User: The target is a metal-dependent transcriptional regulator from Eubacteriales: MKLHTSGEDYLEAILIQQNRNGCARSVDVAEFLGVSKASVCRAIRLLREGGFVDMDREKLLRLTKVGLEAARRIYERHCLLTEILIALGVDAETAEEDACRIEHDLSADSFGKIREFWQKRTGETESRSALGPEAAEEFGEPARTTA

The starting antibody Fv, numbered sequentially along its heavy chain (HC) and light chain (LC), is: VH: EVQLQQSGPELVQPGASVKISCKTSGYDFNFYLTHWVKQSHGKSLEWIGGINPGYDFTSYKQSFKDKATLTVDKSSSTAYMELNSLTSEDSAVYYCATIRLKYWGQGTLVTVSA VL: DILLTQSPAILSVSPGERVSFSCRASQSVDNQLHWFQQRINGSPRLLIEYADELLSGIPSRFSGSGSGTDFTLTINSVESEDIADYYCQQNYLDIYTFGSGTKLEIK

Predicted structure:
């Protein structure tokens, strides 16, 4: 059961707002996600209960250690899936929308295998481009540690 | 509703290990941090660490990093804490708690015999 | 670590009196300060989150105030069921600590 799907979108949005604006406000998250103020309030309450988000005295949203881990993981999935779809010929806007739909539904095992496959393929392309057909194949990155 | 049921009291010898369970129900175990807290007799509460099963995330207070090991069994919605190399200083009541420390287990008394 | 100092260690009051519990942090914890009640042989019970947010089901005679380093829990009319130990707890920057506790006694 993936009770994290909608929550992960909020965590990613908070991360993006922090990177863009130096802070994350509920209204900015609502605008970014295209959702109502009421939906944001309910989601933030749930995420605070889960220990993913804290809210400071000025009502700014902050990711906890586990919240940041979750946000970075889903952001990595989003970026990788978008990149793959663009490389397959999907236009950028459609690729981003489809990545958003897919990123929550993959098991960790399936995503890991997709990542390995893509990293190996990207390494082969870089090797051929730089050194020609006989170039050594670039190996995929080692498995990442999780916190 | 939300319930955290801990394993029963333990009487153990110095140098041994003990594993305490915290069986949960009534909420999504994988979504929330499960916290572990120590309370020595007549003393305040000490946070030991927390674990989130959904992200395989574990965090420990520095002083407990070599004493405690937190694990989960997702299929049974059960959290575990193992305490190793027990000494009399480890005699305490140990609690599990969740949802911003709102819901607590009943506590597990661990007594390390002199 | 952020140390939480509670004073006094023991409060002894008559029923119906107003009582205040003090908690001082060694550095600012913003609003990340929470209050717990623990009755004898009981598990801790969360009363107030984020300095002043009263949890549902907690009697309105309880209130909290403060920010930064100085925090107060107040019971405006003590009842016999309020006999307990009271702890403050902070989780600023995901570092969790509890205060030393204040014991409430009823004369």
């Amino acid at each position: 059961m993936k009770l994290h799907t909608s929550g992960e979108d909020y965590l990613e949005a908070i991360l993006i707002q922090q990177n863009r604006n130096g802070c994350a406000r509920s209204v900015d998250v609502a605008e970014f996600l295209g959702v109502s103020k009421a939906s944001v309030c309910r989601a933030i309450r749930l995420l605070r209960e889960g220990g993913f988000v804290d809210m400071d005295r000025e009502k700014l949203l902050r990711l906890t250690k586990v919240g940041l881990e979750a946000a970075r993981r889903i952001y990595e999935r989003h970026c990788l899936l978008t990149e793959i779809l663009i490389a397959l010929g999907v236009d950028a806007e459609t690729a981003e929308e489809d990545a958003c739909r897919i990123e929550h539904d993959l098991s960790a095992d399936s995503f890991g295998k997709i990542r390995e496959f893509w990293q190996k393929r990207t390494g082969e392309t870089e090797s051929r481009s730089a050194l020609g057909p006989e170039a050594a194949e670039e190996f995929g990155e080692p498995a990442r540690t999780t916190a | 509703e939300v319930q955290l049921q801990q394993s029963g009291p333990e009487l153990v010898q110095p140098g041994a290990s003990v594993k305490i369970s915290c069986k949960t129900s009534g909420y999504d175990f994988n979504f929330y941090l499960t916290h572990w807290v120590k309370q020595s007799h007549g003393k305040s509460l000490e946070w030991i660490g927390g674990i989130n099963p959904g992200y395989d995330f574990t965090s420990y207070k520095q002083s407990f990093k070599d004493k405690a090991t937190l694990t989960v069994d997702k299929s049974s919605s059960t959290a575990y804490m193992e305490l190793n190399s027990l000494t009399s200083e480890d005699s305490a009541v140990y609690y599990c708690a969740t949802i911003r420390l709102k819901y607590w287990g009943q506590g597990t008394l661990v007594t390390v015999s002199a | 670590d952020i140390l939480l100092t509670q004073s006094p260690a023991i409060l002894s009051v008559s029923p119906g009196e107003r009582v205040s519990f003090s908690c001082r942090a060694s550095q600012s914890v913003d609003n990340q300060l929470h209050w717990f009640q623990q009755r004898i042989n009981g598990s801790p019970r969360l009363l107030i989150e984020y300095a002043d947010e009263l949890l549902s089901g907690i009697p309105s005679r309880f209130s909290g105030s403060g920010s930064g380093t100085d925090f107060t829990l107040t019971i405006n009319s003590v009842e016999s069921e309020d006999i307990a130990d009271y702890y403050c707890q902070q989780n600023y920057l995901d570092i969790y600590t509890f205060g030393s506790g204040t014991k409430l006694e009823i004369k």

Every structure and binding effect discussed here is a computational prediction, not a measurement.

Characterise the effect of LC D94L on binding.

Expert: Very unfavourable: predicted binding suffers badly, so the starting design remains the reference, the best design so far. LC D94, in CDR-L3, rests against target T64 and K65 and hydrogen-bonds to the K65 backbone. Leucine removes a negative charge near target D54, but its side chain cannot hydrogen-bond. That may be the greater cost, though the mutant has no reliable pose to confirm it.

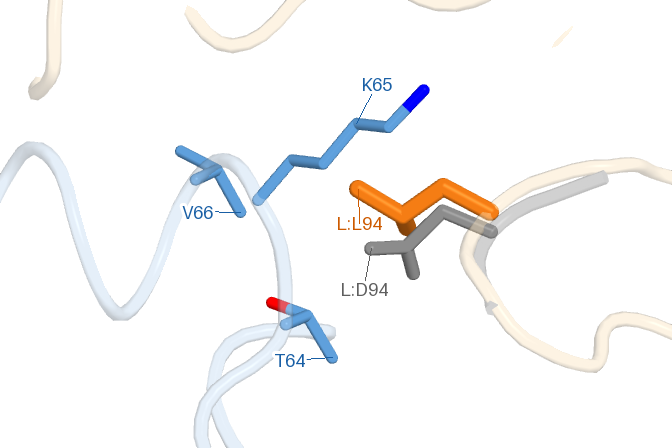
LC D94L is overlaid on the earlier pose by target T64, K65 and V66, with the old side chain gray, the new one orange and target residues blue. Throughout, dashed lines are the polar contacts of just the one model drawn; only those that persist from model to model count as bonds in the text.

User: Is predicted binding lost with HC N52M?

Expert: Yes, it declines steeply in the prediction, and the reference stands. HC N52, in CDR-H2, sits against target V66. Methionine might seem a good partner for valine, but the mutant cannot be placed on the target with confidence. The longer side chain may simply not fit.

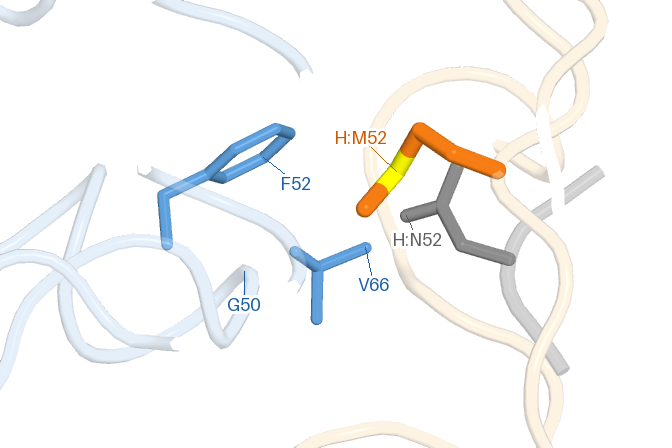
HC N52M is shown with target G50, F52 and V66.

User: Should I worry that LC Q32H might wreck binding?

Expert: No, it is expected to enhance it, and this mutant becomes the reference. In CDR-L1, the glutamine hydrogen-bonds to the backbone of target M55, whereas histidine lies against target D54. A ring that can donate hydrogen bonds plausibly suits that acidic neighbour.

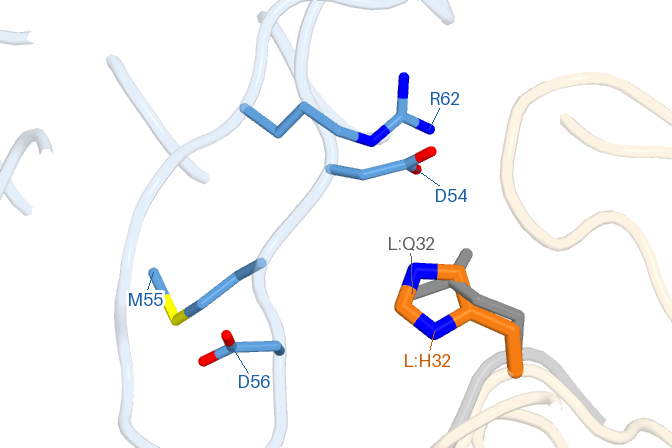
LC Q32H is shown with target D54, M55, D56 and R62.

User: Could you say whether HC N52S is a favourable change?

Expert: It is predicted to be strongly unfavourable, so asparagine stays. Serine is polar too, but shorter, and may not reach target V66 as asparagine does. No dependable pose emerges. Since both a longer and a shorter residue fare badly, the position seems to need asparagine's particular size and polarity.

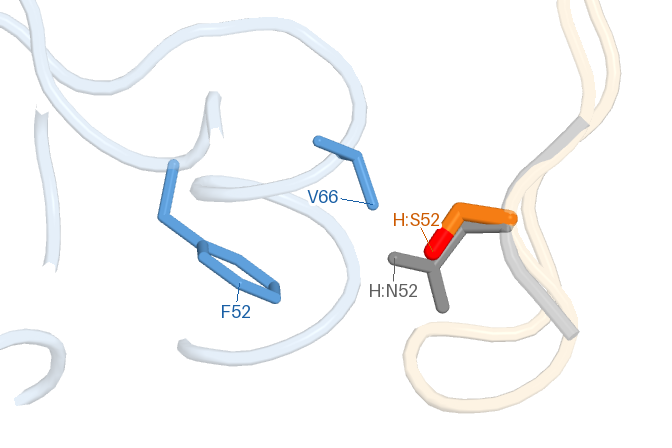
HC N52S is overlaid on the earlier pose beside target F52 and V66.

User: Does HC G54A leave binding unchanged?

Expert: No, computed binding goes down, and glycine is retained. Neither residue at this CDR-H2 position keeps a steady contact with the target, yet the pose shifts. Glycine allows backbone angles that alanine disfavours, so the methyl group may act indirectly by reshaping the loop.

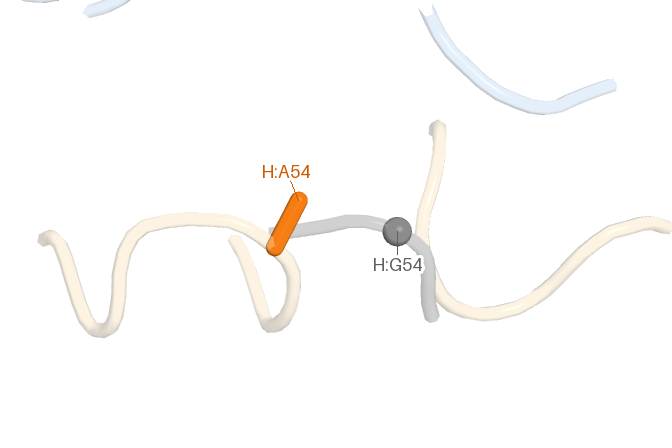
HC G54A is shown with no target residue close enough to draw.

User: If LC N91H were adopted, would it be worth keeping?

Expert: No, modelled binding declines sharply, and the reference is unchanged. LC N91, in CDR-L3, has no lasting contact with the target, and the mutant's placement is uncertain, so contacts do not explain this result. The bulkier ring might disturb the antibody's own loops.

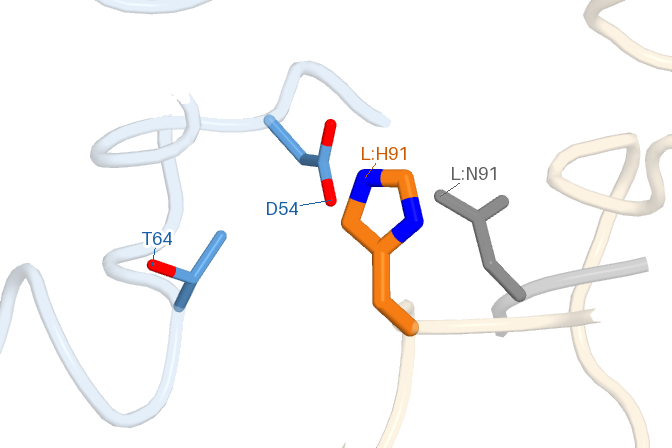
LC N91H is shown with target D54 and T64.

User: Characterise the effect of HC R100L.

Expert: Very favourable: predicted binding improves greatly, and the substitution joins LC Q32H in the reference. The CDR-H3 arginine hydrogen-bonds to the backbone of target R48 and leans on target E49. Leucine gives up that bond and nestles against both residues, while HC K102 gains a salt bridge to target E49. The benefit may come from that bridge, from covering the nonpolar stems of the target side chains, or from removing a positive charge near target R48.

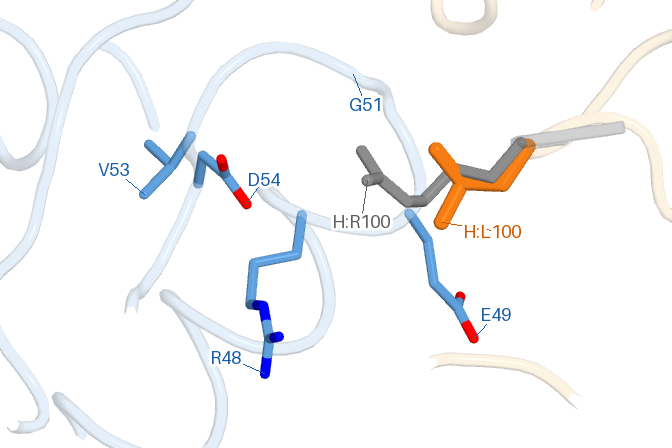
HC R100L is shown with target R48, E49, G51, V53 and D54.

User: Is predicted binding lost with LC D30N?

Expert: Yes, it is predicted to decline, so aspartate stays. LC D30, in CDR-L1, touches target D56 and holds target R57 through packing, a salt bridge and a hydrogen bond to its backbone. Asparagine, similar in shape but neutral, keeps only the D56 contact. LC H32 also loses a hydrogen bond to target D54, LC S67 stops resting on target R57, and LC D94 comes near the like-charged target D54. The charge seems to help hold this region in place.

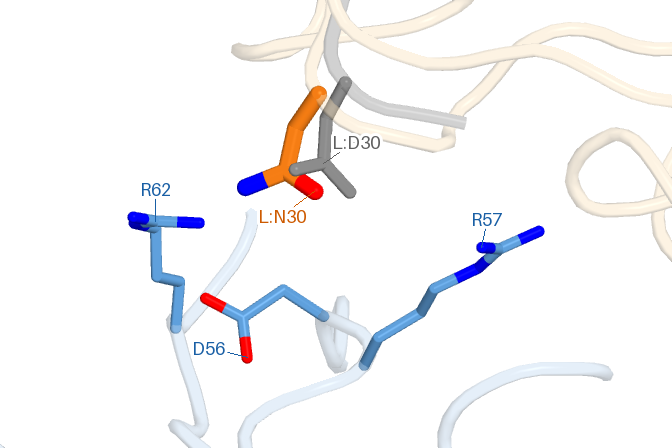
LC D30N is shown with target D56, R57 and R62.

User: Should I be concerned about LC D30S?

Expert: Yes, binding is predicted to worsen greatly, and the mutant is set aside. Serine is short and uncharged, so it cannot reproduce the salt bridge to target R57. That is a likely cause, but there is no trustworthy pose in which to inspect its contacts.

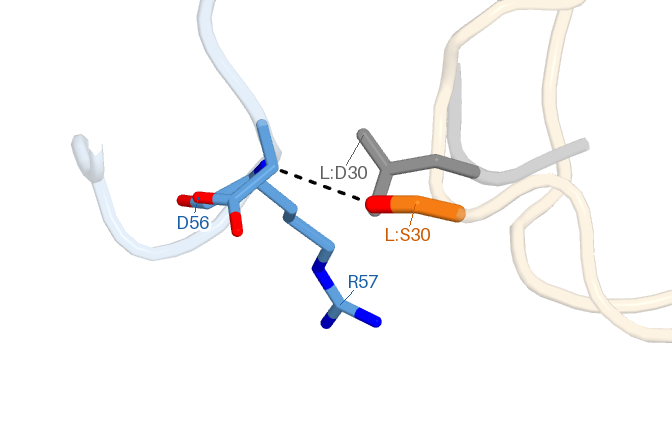
LC D30S is shown with target D56 and R57.

User: Is HC L100Q a favourable change?

Expert: It is about neutral in the prediction, so the reference keeps leucine. Glutamine also lies against target R48 and E49, and it restores the hydrogen bond to the R48 backbone without evident benefit. Comparing both with arginine suggests that an uncharged side chain fitting against these residues matters more than hydrophobicity itself.

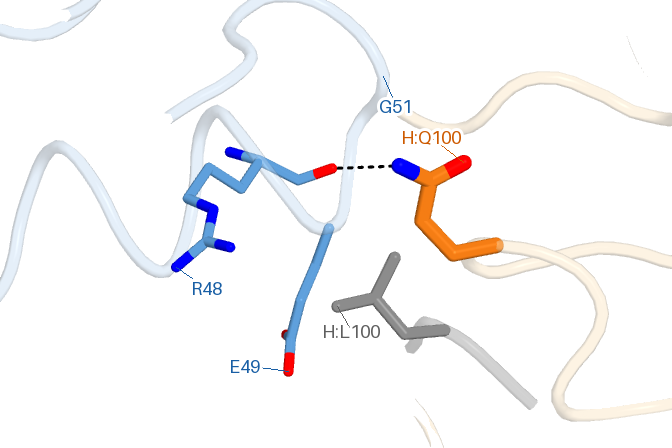
HC L100Q is shown with target R48, E49 and G51.

User: Does HC I99K leave binding unchanged?

Expert: Yes, computed binding is essentially unchanged, and isoleucine stays. This CDR-H3 residue only grazes target E49. Lysine makes fuller contact, but no salt bridge appears despite the opposite charges. With HC K102 already paired to target E49, another positive charge may have little to add.

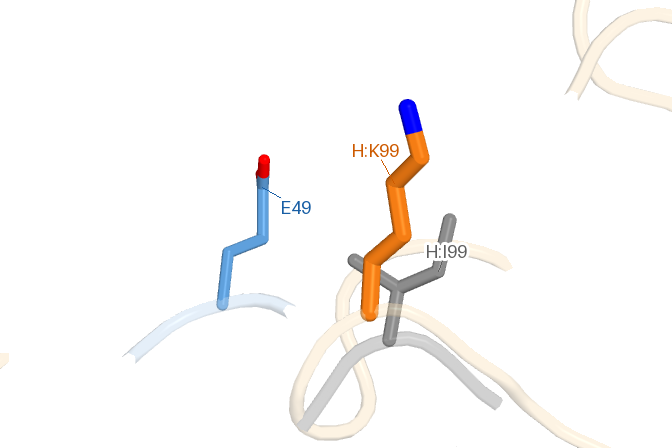
HC I99K is shown with target E49.

User: If HC Y32F and HC F57I were adopted together, would they be worth keeping?

Expert: Yes, predicted binding improves, and both enter the reference. In CDR-H1, HC F32 sheds the hydroxyl but still covers target E49 and G50. In CDR-H2, HC F57 contacts target K65, V66 and E69, while the smaller, branched isoleucine lies further along that helix, on V66, E69, A70 and R73.

Nearby, HC F31 reaches target L47, HC N52 meets target F52, and HC L33 forms a backbone-to-backbone hydrogen bond with target G50. Packing is lost between HC Y55 and target R73, and between LC S67 and target R57. The heavy chain appears to seat more snugly, but neither substitution can be credited alone.

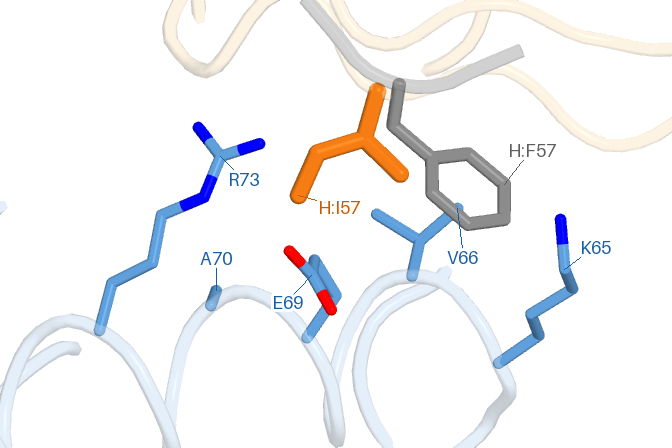
HC F57I is shown with target K65, V66, E69, A70 and R73.

User: Characterise the effect of LC D30G.

Expert: Unfavourable: modelled binding suffers, and the reference holds. With no side chain, glycine loses aspartate's contacts with target D56 and R57, salt bridge included. The framework residue LC S67 also loses its hydrogen bond to target R57, suggesting that aspartate helps position that arginine for other partners.

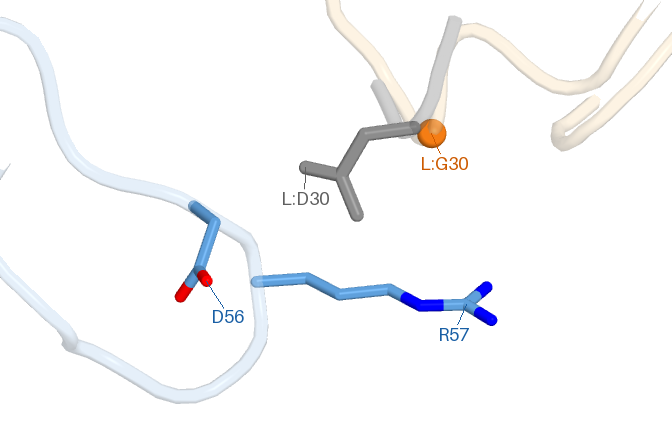
LC D30G is shown with target D56 and R57.

User: Is predicted binding lost with HC F31Y plus HC F32N?

Expert: Yes, the predicted decline is large, and neither is kept. HC F31 fits a nonpolar patch formed by target L46, L47, G50 and F52, whereas tyrosine merely brushes target E8, G50 and F52. Asparagine at HC 32 keeps the contact with target G50 but loses E49. Added polarity probably suits this surface poorly, though the blame cannot be divided between the substitutions.

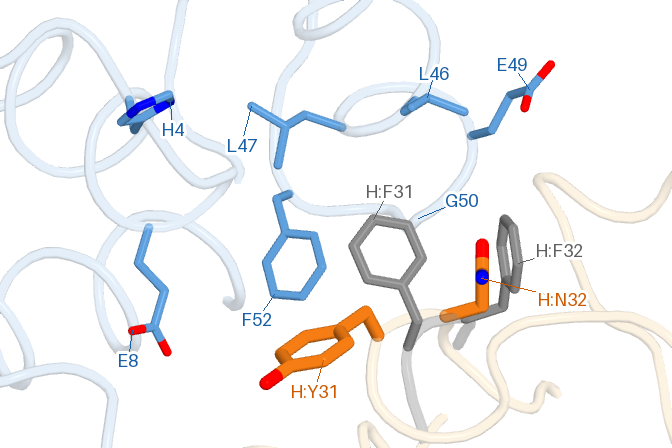
HC F31Y and HC F32N are shown with target H4, E8, L46, L47, E49, G50 and F52.

User: Should I worry about HC S59G?

Expert: No, it seems to leave predicted binding alone, and the reference keeps serine. This CDR-H2 residue only skims target K65, and glycine makes no steady contact. The hydrogen bonds from HC L33 to target G50 and from LC Y50 to target R48 also disappear, so they may not be essential.

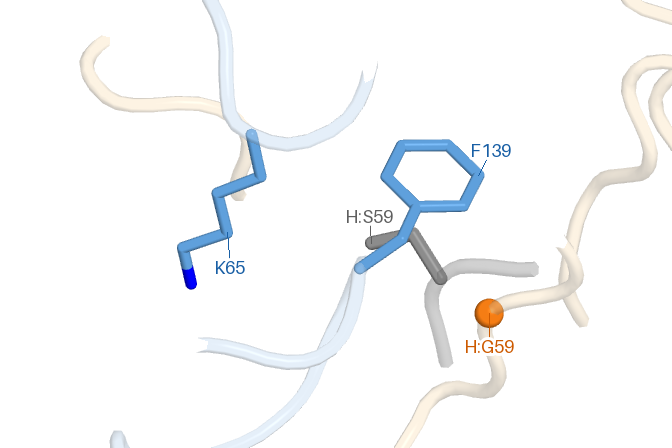
HC S59G is shown with target K65 and F139.

User: Could you say whether HC F32Q is favourable?

Expert: It is predicted to be unfavourable, so phenylalanine stays. The ring rests on target E49 and G50, which glutamine hardly reaches. HC L33 loses its backbone bond to target G50, HC N52 parts from target F52, and LC D30 parts from target D56. A flat aromatic face probably supports the surrounding interface better than a flexible amide does.

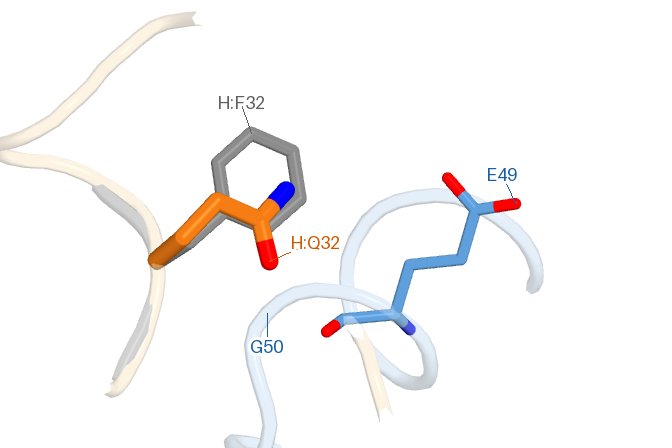
HC F32Q is shown with target E49 and G50.

User: Does LC D30E leave binding unchanged?

Expert: Yes, expected binding is about the same, and aspartate is retained. The longer glutamate loses the salt bridge and hydrogen bond to target R57 and sits near the like-charged target D56, so the contacts do not explain why it is tolerated. Since asparagine, serine and glycine all fare worse, negative charge near target R57 may matter more than an exact pairing.

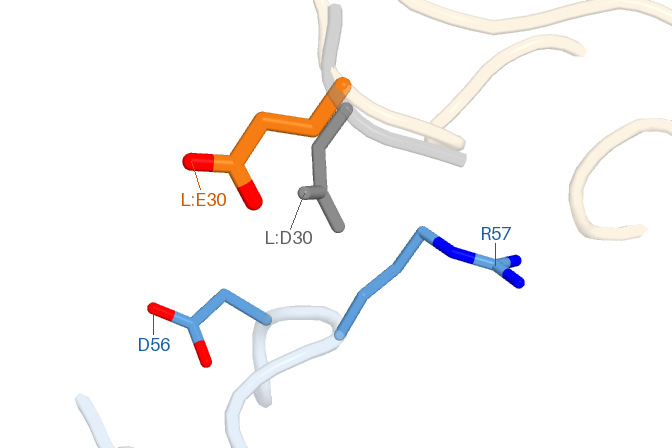
LC D30E is shown with target D56 and R57.

User: Which design is best overall?

Expert: The best carries LC Q32H with HC Y32F, HC F57I and HC R100L. It is predicted to bind far better than the start, with a confidently modelled interface. Its sequence is: VH: EVQLQQSGPELVQPGASVKISCKTSGYDFNFFLTHWVKQSHGKSLEWIGGINPGYDITSYKQSFKDKATLTVDKSSSTAYMELNSLTSEDSAVYYCATILLKYWGQGTLVTVSA VL: DILLTQSPAILSVSPGERVSFSCRASQSVDNHLHWFQQRINGSPRLLIEYADELLSGIPSRFSGSGSGTDFTLTINSVESEDIADYYCQQNYLDIYTFGSGTKLEIK

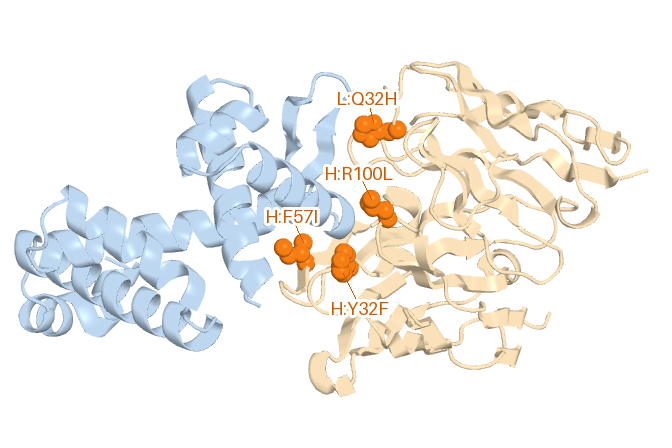
The final complex shows the target in pale blue, the binder in pale orange and the side chains that differ from the start as orange spheres.

User: What does this target want from a binder?

Expert: The predictions favour nonpolar rings at HC F31 and HC F32, covering target L46, L47, E49, G50 and F52. Beside them, HC N52 fits against target F52 and V66, HC Y55 hydrogen-bonds to target E8, and HC I57 follows the target helix from V66 to R73. At HC 100 they favour uncharged leucine or glutamine over arginine, with HC K102 pairing with target E49.

On the light chain they favour polar partners: an acidic residue at LC 30 near target R57, histidine at LC 32 against target D54, and aspartate at LC 94 by the backbone of target K65.

They argue against neutralising LC 30, putting leucine at LC 94, replacing the HC 32 ring with an amide, or resizing HC N52. They also favour leaving HC G54 and LC N91 alone, even though neither steadily touches the target.